User: How does this minibinder sit on its target, indolepyruvate oxidoreductase subunit IorB from Methanobacteriales?

Target: MSYNIYICGVGGQGIIKTSVIIGEAAMNQGLNVVMSEIHGMSQRGGSVSTELKIGDFNSSIIPEGNADMLLSFEPIETIRGLHKVNKDSKIVYNTHPIVPSSTNVAYPSVDSITNSLKENFNHVLPIDATKLAMEAGNILSLNMVLLGAVTADDKFPLSKDTVIDAMKNNLHKKFHDLNLKAIESGYKSIKG

Starting design: MESVEVAIVSVRPGNYRARLRFRDKEGRSFDAYVTYFGPRLTYREFLEALARELADLGFDWVPQ

The two are predicted to dock like this:
């Protein structure tokens, strides 16, 4: 049995680094981990998704409907992951869209996305993680805010402290205090 | 992570996949599979994108 996370967003949001931090944390707790990341190069500067399995698994791919969590860095990209979730999956997503300067796509309402998700799923957890990253000191820590939110899930098999240690092993020392604040902020946004 | 081993595991027009094996100092490892796809994506562009992603992770990898 594995804990399965589907992560989605766009290129440049730190998805692979977040996934590697989770992978190191899993190894430090003696758990197996595999990830499968996909870059789509045809839309919005490249859609990125990552499938992570922690524990006992036979493949690198999450079966349809079998994600324990969908973690989304960008609101529109959340829709791409819905085939991986079931009604009881946790859907955690950043509510702040990242609009490329050259896009001419009609602006979809984030509120309409949230309402549609809440109509269809039991655990919808919107977070303005971009705002929380800015309050921690840097918008680029968006990925660490969302990582903190992941550690707040009671079913997640890795401790917050193990994840923090893995972050410190993977980021330059000058960013440790910033990203610790970001992780704590994301954690608190879920746990209270 | 101490090191990464890169293997190109699939090459098809517009669809390329690598296995990244990350190792710690104690020899423990995990695998990450990275796929890049796009209708006009070339093998050279895939290798360049992969090298940039590895550089962002702190690994200096040069495509063959």
């Amino acid at each position: 049995m594995s804990y399965n996370i589907y992560i989605c967003g766009v290129g440049g949001q730190g998805i692979i680094k977040t996934s590697v931090i989770i992978g190191e944390a899993a190894m430090n707790q003696g758990l197996n981990v595999v990830m499968s990341e996909i870059h789509g190069m045809s839309q919005r500067g490249g859609s990125v998704s990552t499938e992570l399995k922690i524990g006992d698994f036979n493949s690198s791919i999450i079966p349809e409907g079998n994600a324990d969590m969908l973690l989304s860095f960008e609101p529109i990209e959340t829709i791409r992951g819905l085939h991986k979730v079931n009604k009881d999956s946790k859907i955690v997503y950043n509510t702040h869209p990242i609009v490329p300067s050259s896009t001419n796509v009609a602006y979809p309402s984030v509120d309409s996305i949230t309402n549609s998700l809440k109509e269809n799923f039991n655990h919808v957890l919107p977070i303005d993680a971009t705002k929380l990253a800015m309050e921690a000191g840097n918008i680029l820590s968006l990925n660490m805010v969302l990582l903190g939110a992941v550690t707040a899930d009671d079913k997640f098999p890795l401790s917050k402290d193990t994840v923090i240690d893995a972050m410190k092993n993977n980021l330059h020392k000058k960013f440790h205090d910033l990203n610790l604040k970001a992780i704590e902020s994301g954690y608190k946004s879920i746990k209270g | 992570m101490e090191s990464v081993e890169v293997a190109i595991v699939s090459v098809r027009p517009g669809n390329y996949r690598a296995r990244l094996r990350f190792r710690d100092k104690e020899g423990r490892s995990f695998d990450a599979y990275v796929t890049y796809f796009g209708p006009r994506l070339t093998y050279r562009e895939f290798l360049e994108a992969l090298a940039r992603e590895l550089a962002d992770l702190g690994f200096d990898w040069v495509p063959q």

Advisor: The structures and binding effects here are all predictions, not measurements, and may be mistaken. The binder's third strand pairs, backbone to backbone, with the target from Met35 to Met41. Alongside, binder Phe30 rests against target Gly23, Met27 and Val33, while the binder's helix meets target Ile16, Lys17 and Val20.

User: What happens with binder Phe30 to Leu and Phe37 to Met?

Advisor: Phe30 covers that Met27 patch, while Phe37 lies along target residues Ile38 to Met41. Predicted binding is about the same, so the starting design stays. The binder sits differently, with Leu30 on target Ile38 and Met37 taking over Phe30's patch, which may compensate.

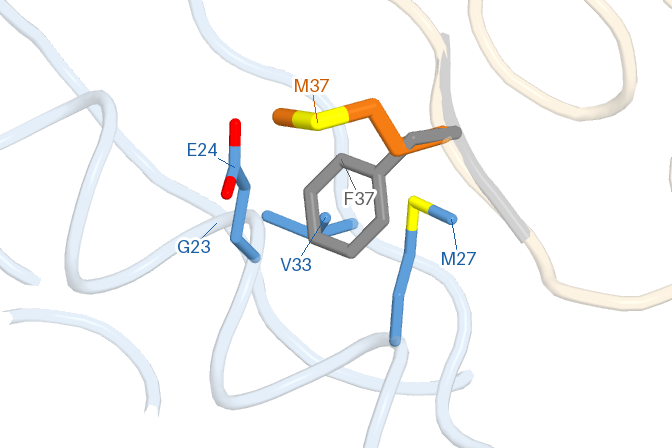
Phe37 to Met, with the old binder laid onto the new pose: old side chain gray, new one orange, and target Gly23, Glu24, Met27 and Val33 blue. Dashes in these pictures mark polar contacts in a single prediction; only those that persist from model to model count as bonds in the text.

User: And Gly38 to Asp with Leu57 to Asp?

Advisor: Gly38 grazes target Met41, and Leu57 touches target Ile16, Lys17 and Val20. This design is expected to bind about as well and is not kept. Asp38 meets Met41 and Asp57 hydrogen-bonds to Lys17, perhaps offsetting packing lost at binder positions 37, 41 and 57.

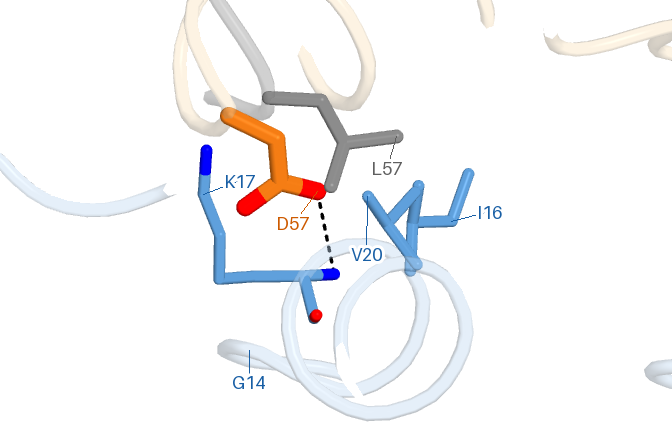
Leu57 to Asp, beside target Gly14, Ile16, Lys17 and Val20.

User: What about Asp56 to Met?

Advisor: Asp56 hydrogen-bonds to target Lys17 through its backbone. The result is a comparable predicted binder, so the start stands. Met56 keeps that bond, which probably depends little on the side chain.

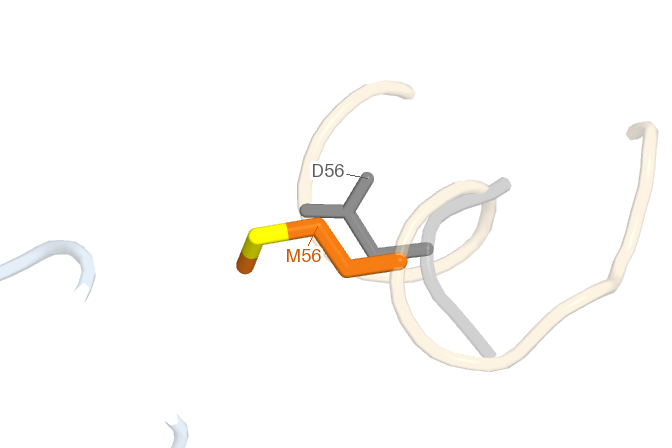
Asp56 to Met, with no target residue near enough to draw.

User: Met1 to Ile with Arg28 to Lys?

Advisor: Met1 touches target Glu24 and Met27, and Arg28 hydrogen-bonds to target Asn28 and the Met27 backbone. Expected binding hardly changes, and neither replacement is kept. Both positions stop packing against Met27 and the Asn28 bond goes, but binder Asp24 now meets Met27, possibly compensating.

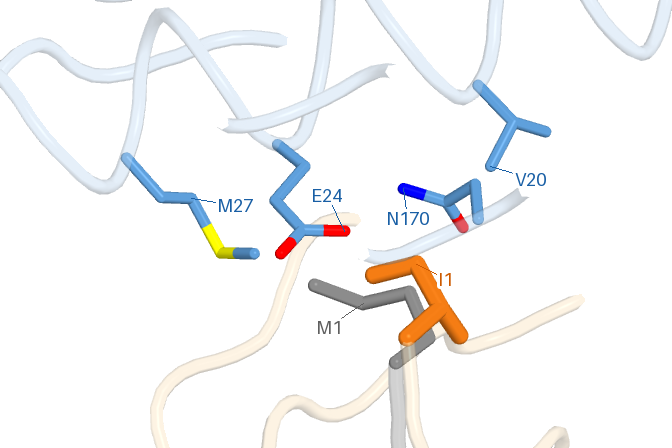
Met1 to Ile, near target Val20, Glu24, Met27 and Asn170.

User: How about Phe37 to Tyr with Leu41 to Gln?

Advisor: Phe37 contacts target Ile38, His39 and Gly40, and Leu41 leans on target Met41. This is a better predicted binder and becomes the best design so far. Tyr37 keeps the old contacts while Gln41 only brushes Met41, so the contacts don't explain the gain, and neither replacement can be credited alone.

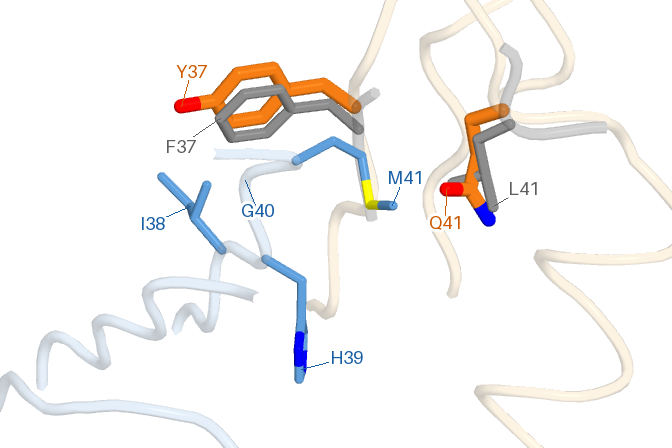
Phe37 to Tyr and Leu41 to Gln, with target Ile38, His39, Gly40 and Met41.

User: From there, Glu53 to Arg with Leu57 to Ala?

Advisor: Glu53 touches target Ile16 and lies near the like-charged target Glu37, while Leu57 covers target Ile16, Lys17 and Val20. The design is expected to be a much weaker binder and is dropped. It has no reliable placement on the target. Lost nonpolar bulk may contribute, although the earlier design with Asp57 tolerates losing leucine.

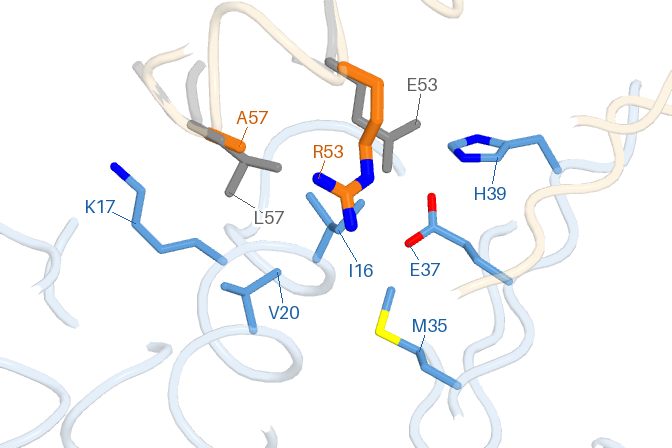
Glu53 to Arg and Leu57 to Ala, laid onto the earlier pose near target Ile16, Lys17, Val20 and Glu37.

User: What does Asp24 to Asn do?

Advisor: Asp24 scarcely reaches target Met27 and Asn28. With asparagine, the design is expected to be a stronger binder, making it the best design so far. Asn24 rests on Met27 and takes over the Asn28 hydrogen bond from binder Arg28. A neutral amide probably sits more comfortably against methionine than a charge does.

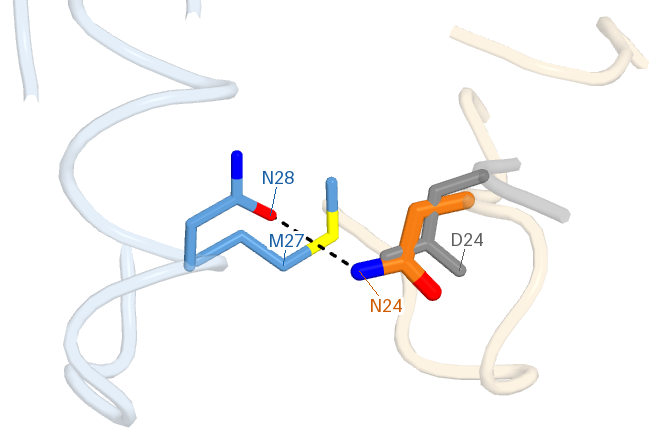
Asp24 to Asn, beside target Met27 and Asn28.

User: Arg28 to Pro with Tyr33 to Arg?

Advisor: Arg28 bonds to the target's Met27 backbone. Tyr33 touches target Val34 and Ser60 and pairs with target Met35 and Glu37. This is a far poorer predicted binder and is set aside. No dependable bound arrangement emerges. Proline may distort the strand, or the aromatic ring may be missed.

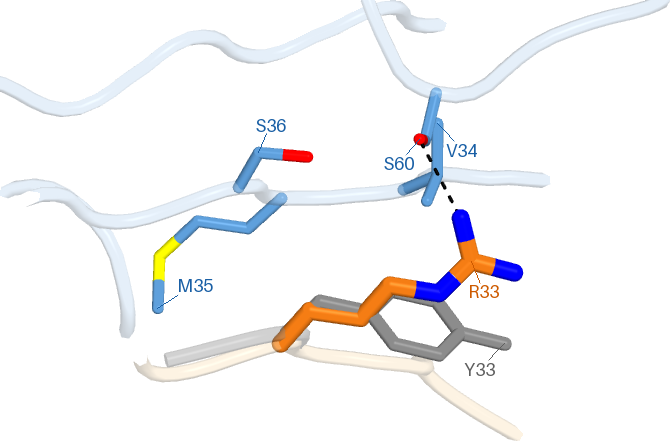
Tyr33 to Arg, with target Val34, Met35, Ser36 and Ser60.

User: And Phe30 to Arg with Ala32 to Val?

Advisor: Both touch target Met35, and Phe30 also covers target Gly23, Met27 and Val33. A much weaker binder is expected, so neither replacement stays. Its position on the target is uncertain. Charge on a nonpolar patch and crowding near Met35 could both contribute.

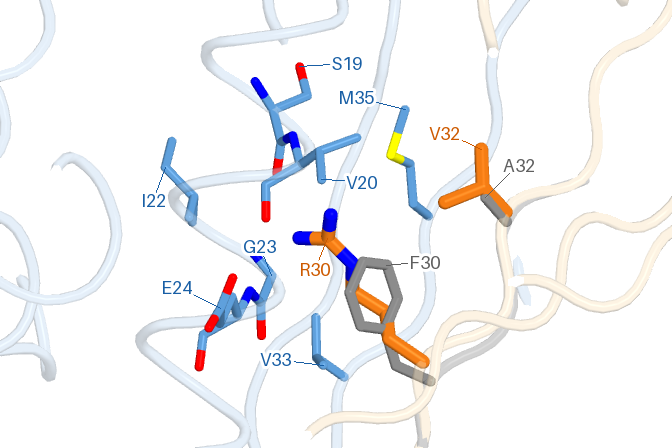
Phe30 to Arg and Ala32 to Val, laid onto the earlier pose near target Val20, Gly23, Val33 and Met35.

User: What about Ala32 to Leu?

Advisor: Ala32 sets its methyl group against target Met35. Leucine gives a much poorer predicted binder, so alanine stays. Leu32 still touches Met35, but binder Asn24 loses its hydrogen bond, and binder Val34 and Tyr37 lose packing. The extra bulk probably shifts the paired strands.

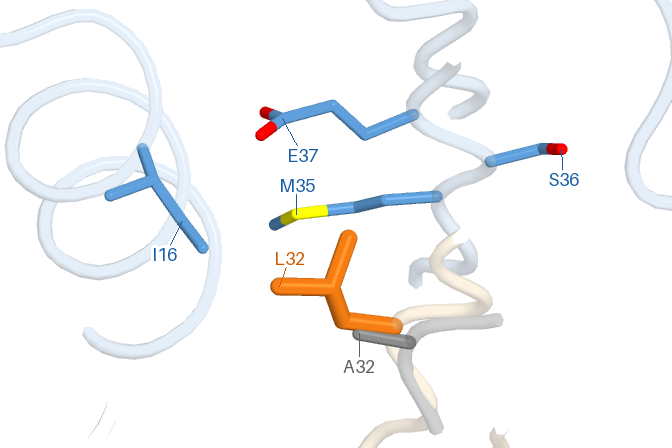
Ala32 to Leu, among target Ile16, Met35, Ser36 and Glu37.

User: Phe30 to Gly?

Advisor: The ring spans target Gly23, Met27, Val33 and Met35. Without it, the design is expected to be a far weaker binder and is discarded. Gly30 hardly reaches the patch, and binder Asn24 and Arg28 lose contacts with Met27, suggesting that the ring also steadies its neighbors.

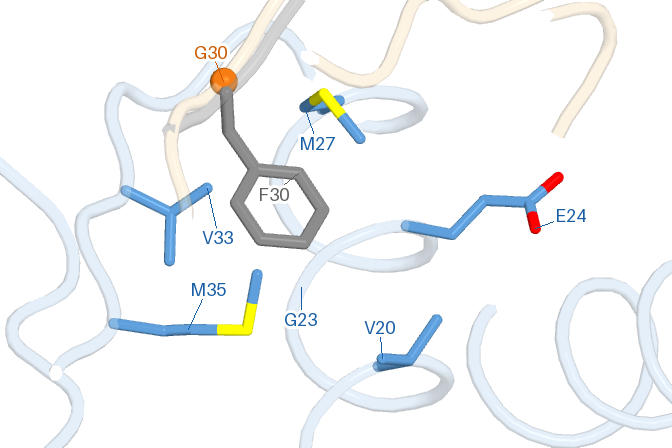
Phe30 to Gly, facing target Gly23, Met27, Val33 and Met35.

User: How does Thr35 to His fare?

Advisor: Thr35 makes backbone hydrogen bonds with target Glu37 and His39. Histidine yields a better predicted binder, now the best design so far. Those bonds persist, binder Met1 gains a backbone bond to target Asn170, and binder Tyr37 loses some packing. These shifts offer no clear explanation.

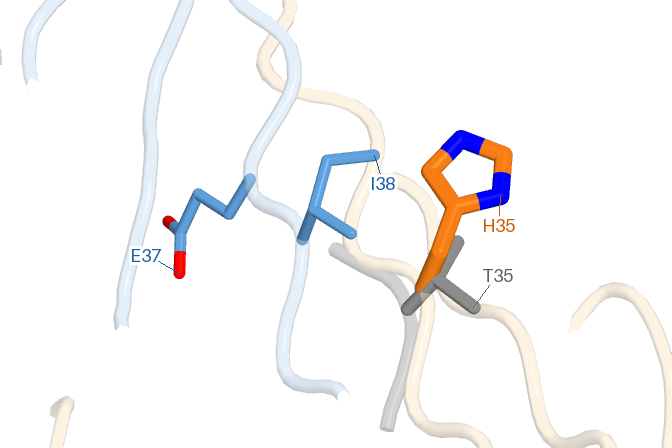
Thr35 to His, beside target Glu37 and Ile38.

User: And Ala32 to Val by itself?

Advisor: Ala32 still rests on target Met35. This design is a far poorer predicted binder and is not kept. Val32 retains that contact, but hydrogen bonds to target Asn28 and Asn170 disappear elsewhere. As with leucine, there seems to be too little room.

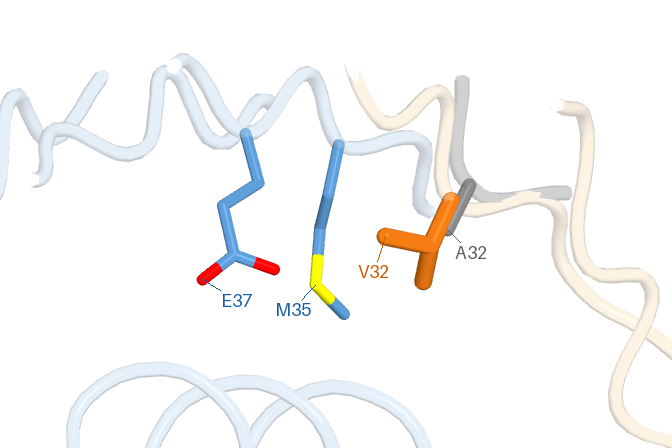
Ala32 to Val, next to target Met35 and Glu37.

User: Met1 to Val?

Advisor: Met1 touches target Glu24 and Met27, and its backbone bonds to target Glu24 and Asn170. Predicted binding is essentially level, so methionine stays. Val1 trades Met27 for target Val20 and keeps both bonds, suggesting a tolerant position.

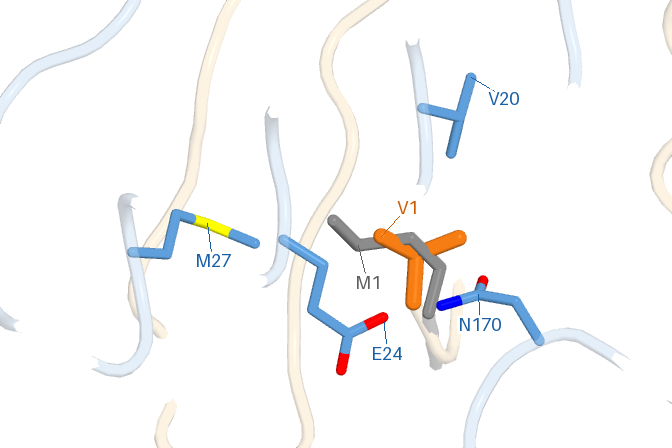
Met1 to Val, near target Val20, Glu24, Met27 and Asn170.

User: What about Tyr36 to Thr with Glu53 to Leu?

Advisor: Tyr36 lies against target His39, and Glu53 against target Ile16, near target Glu37. The design is expected to be a much weaker binder and is dropped. Both packing contacts survive and the like-charge pairing goes, but binder Tyr37 loses its backbone bond to His39. The strand's end may loosen, through either replacement or both.

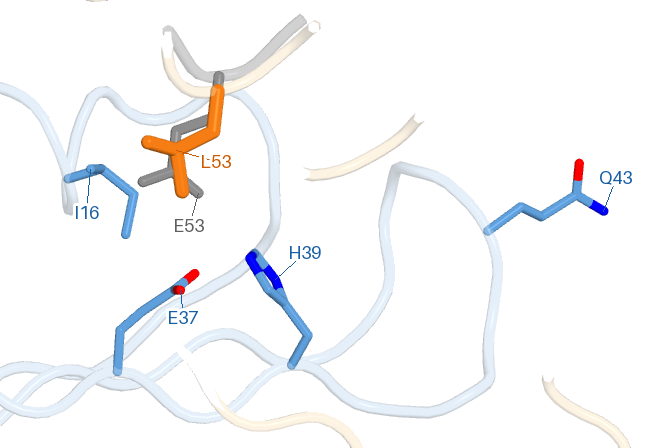
Glu53 to Leu, with target Ile16, Glu37, His39 and Gln43.

User: His35 to Glu?

Advisor: His35 pairs with the backbone of target Glu37 and His39. Glutamate makes a poorer predicted binder, so histidine remains. The pairing holds, though binder Phe30 loses touch with target Met35. Repulsion from target Glu37 is a plausible cause.

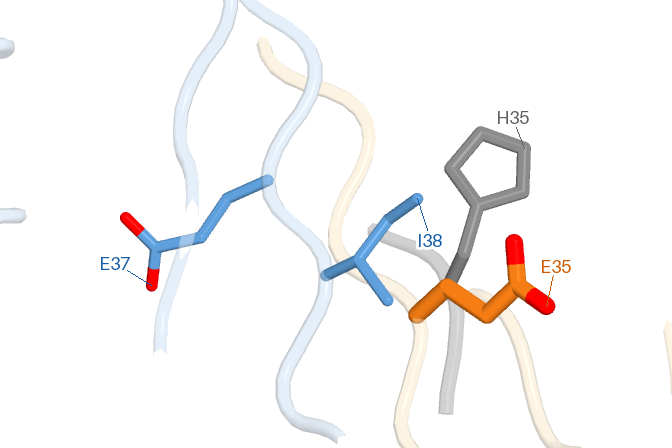
His35 to Glu, beside target Glu37 and Ile38.

User: And Phe30 to Lys with Tyr36 to Phe?

Advisor: Phe30 fills the patch around target Met27, and Tyr36 touches target His39. The result is a much poorer predicted binder and is not kept. The binder moves, leaving Lys30 just grazing His39 and Phe36 against target Val34 and Phe57. Losing the nonpolar anchor is a likely cause, though the replacements aren't separated.

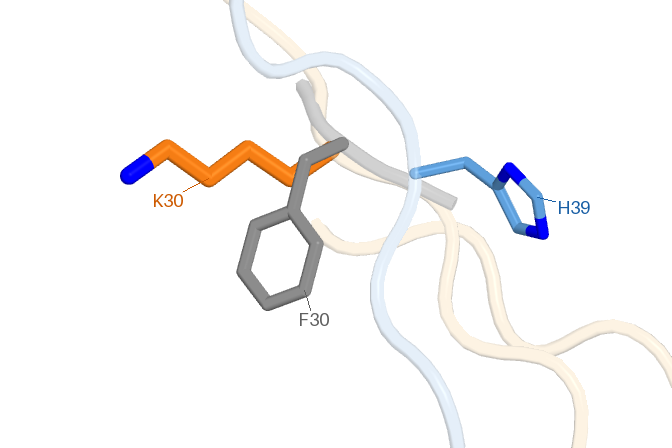
Phe30 to Lys near target His39, with the old binder laid onto the new pose.

User: Which design is best overall?

Advisor: The one carrying Asp24 to Asn, Thr35 to His, Phe37 to Tyr and Leu41 to Gln. It is a far better predicted binder than the start, with a confidently modelled interface.

Final design: MESVEVAIVSVRPGNYRARLRFRNKEGRSFDAYVHYYGPRQTYREFLEALARELADLGFDWVPQ

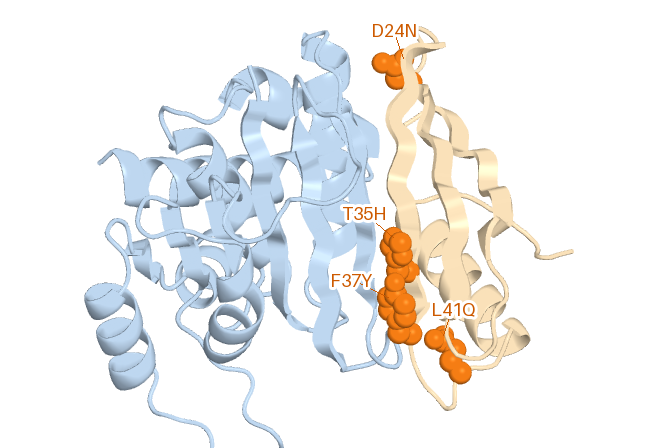
The final complex, with the target pale blue, the binder pale orange and side chains that differ from the start as orange spheres.

User: What does this target want from a binder?

Advisor: The predictions favor a strand, binder residues 31 to 37, paired with the target's backbone from Met35 to His39. They favor a large nonpolar side chain at binder position 30, a small one at 32, a neutral amide at 24, and histidine over threonine or glutamate at 35. Tyr37 and Gln41 are favored as a pair. Binder Phe22 and Leu57 cover the target helix around Val20, while positions 1 and 56 appear tolerant.

They argue most directly against enlarging Ala32, stripping away the Phe30 side chain, or placing an acid at 35. Positive charge at 30, Pro28 with Arg33, Arg53 with Ala57, and Thr36 with Leu53 also look unfavorable, though that evidence comes only from paired replacements.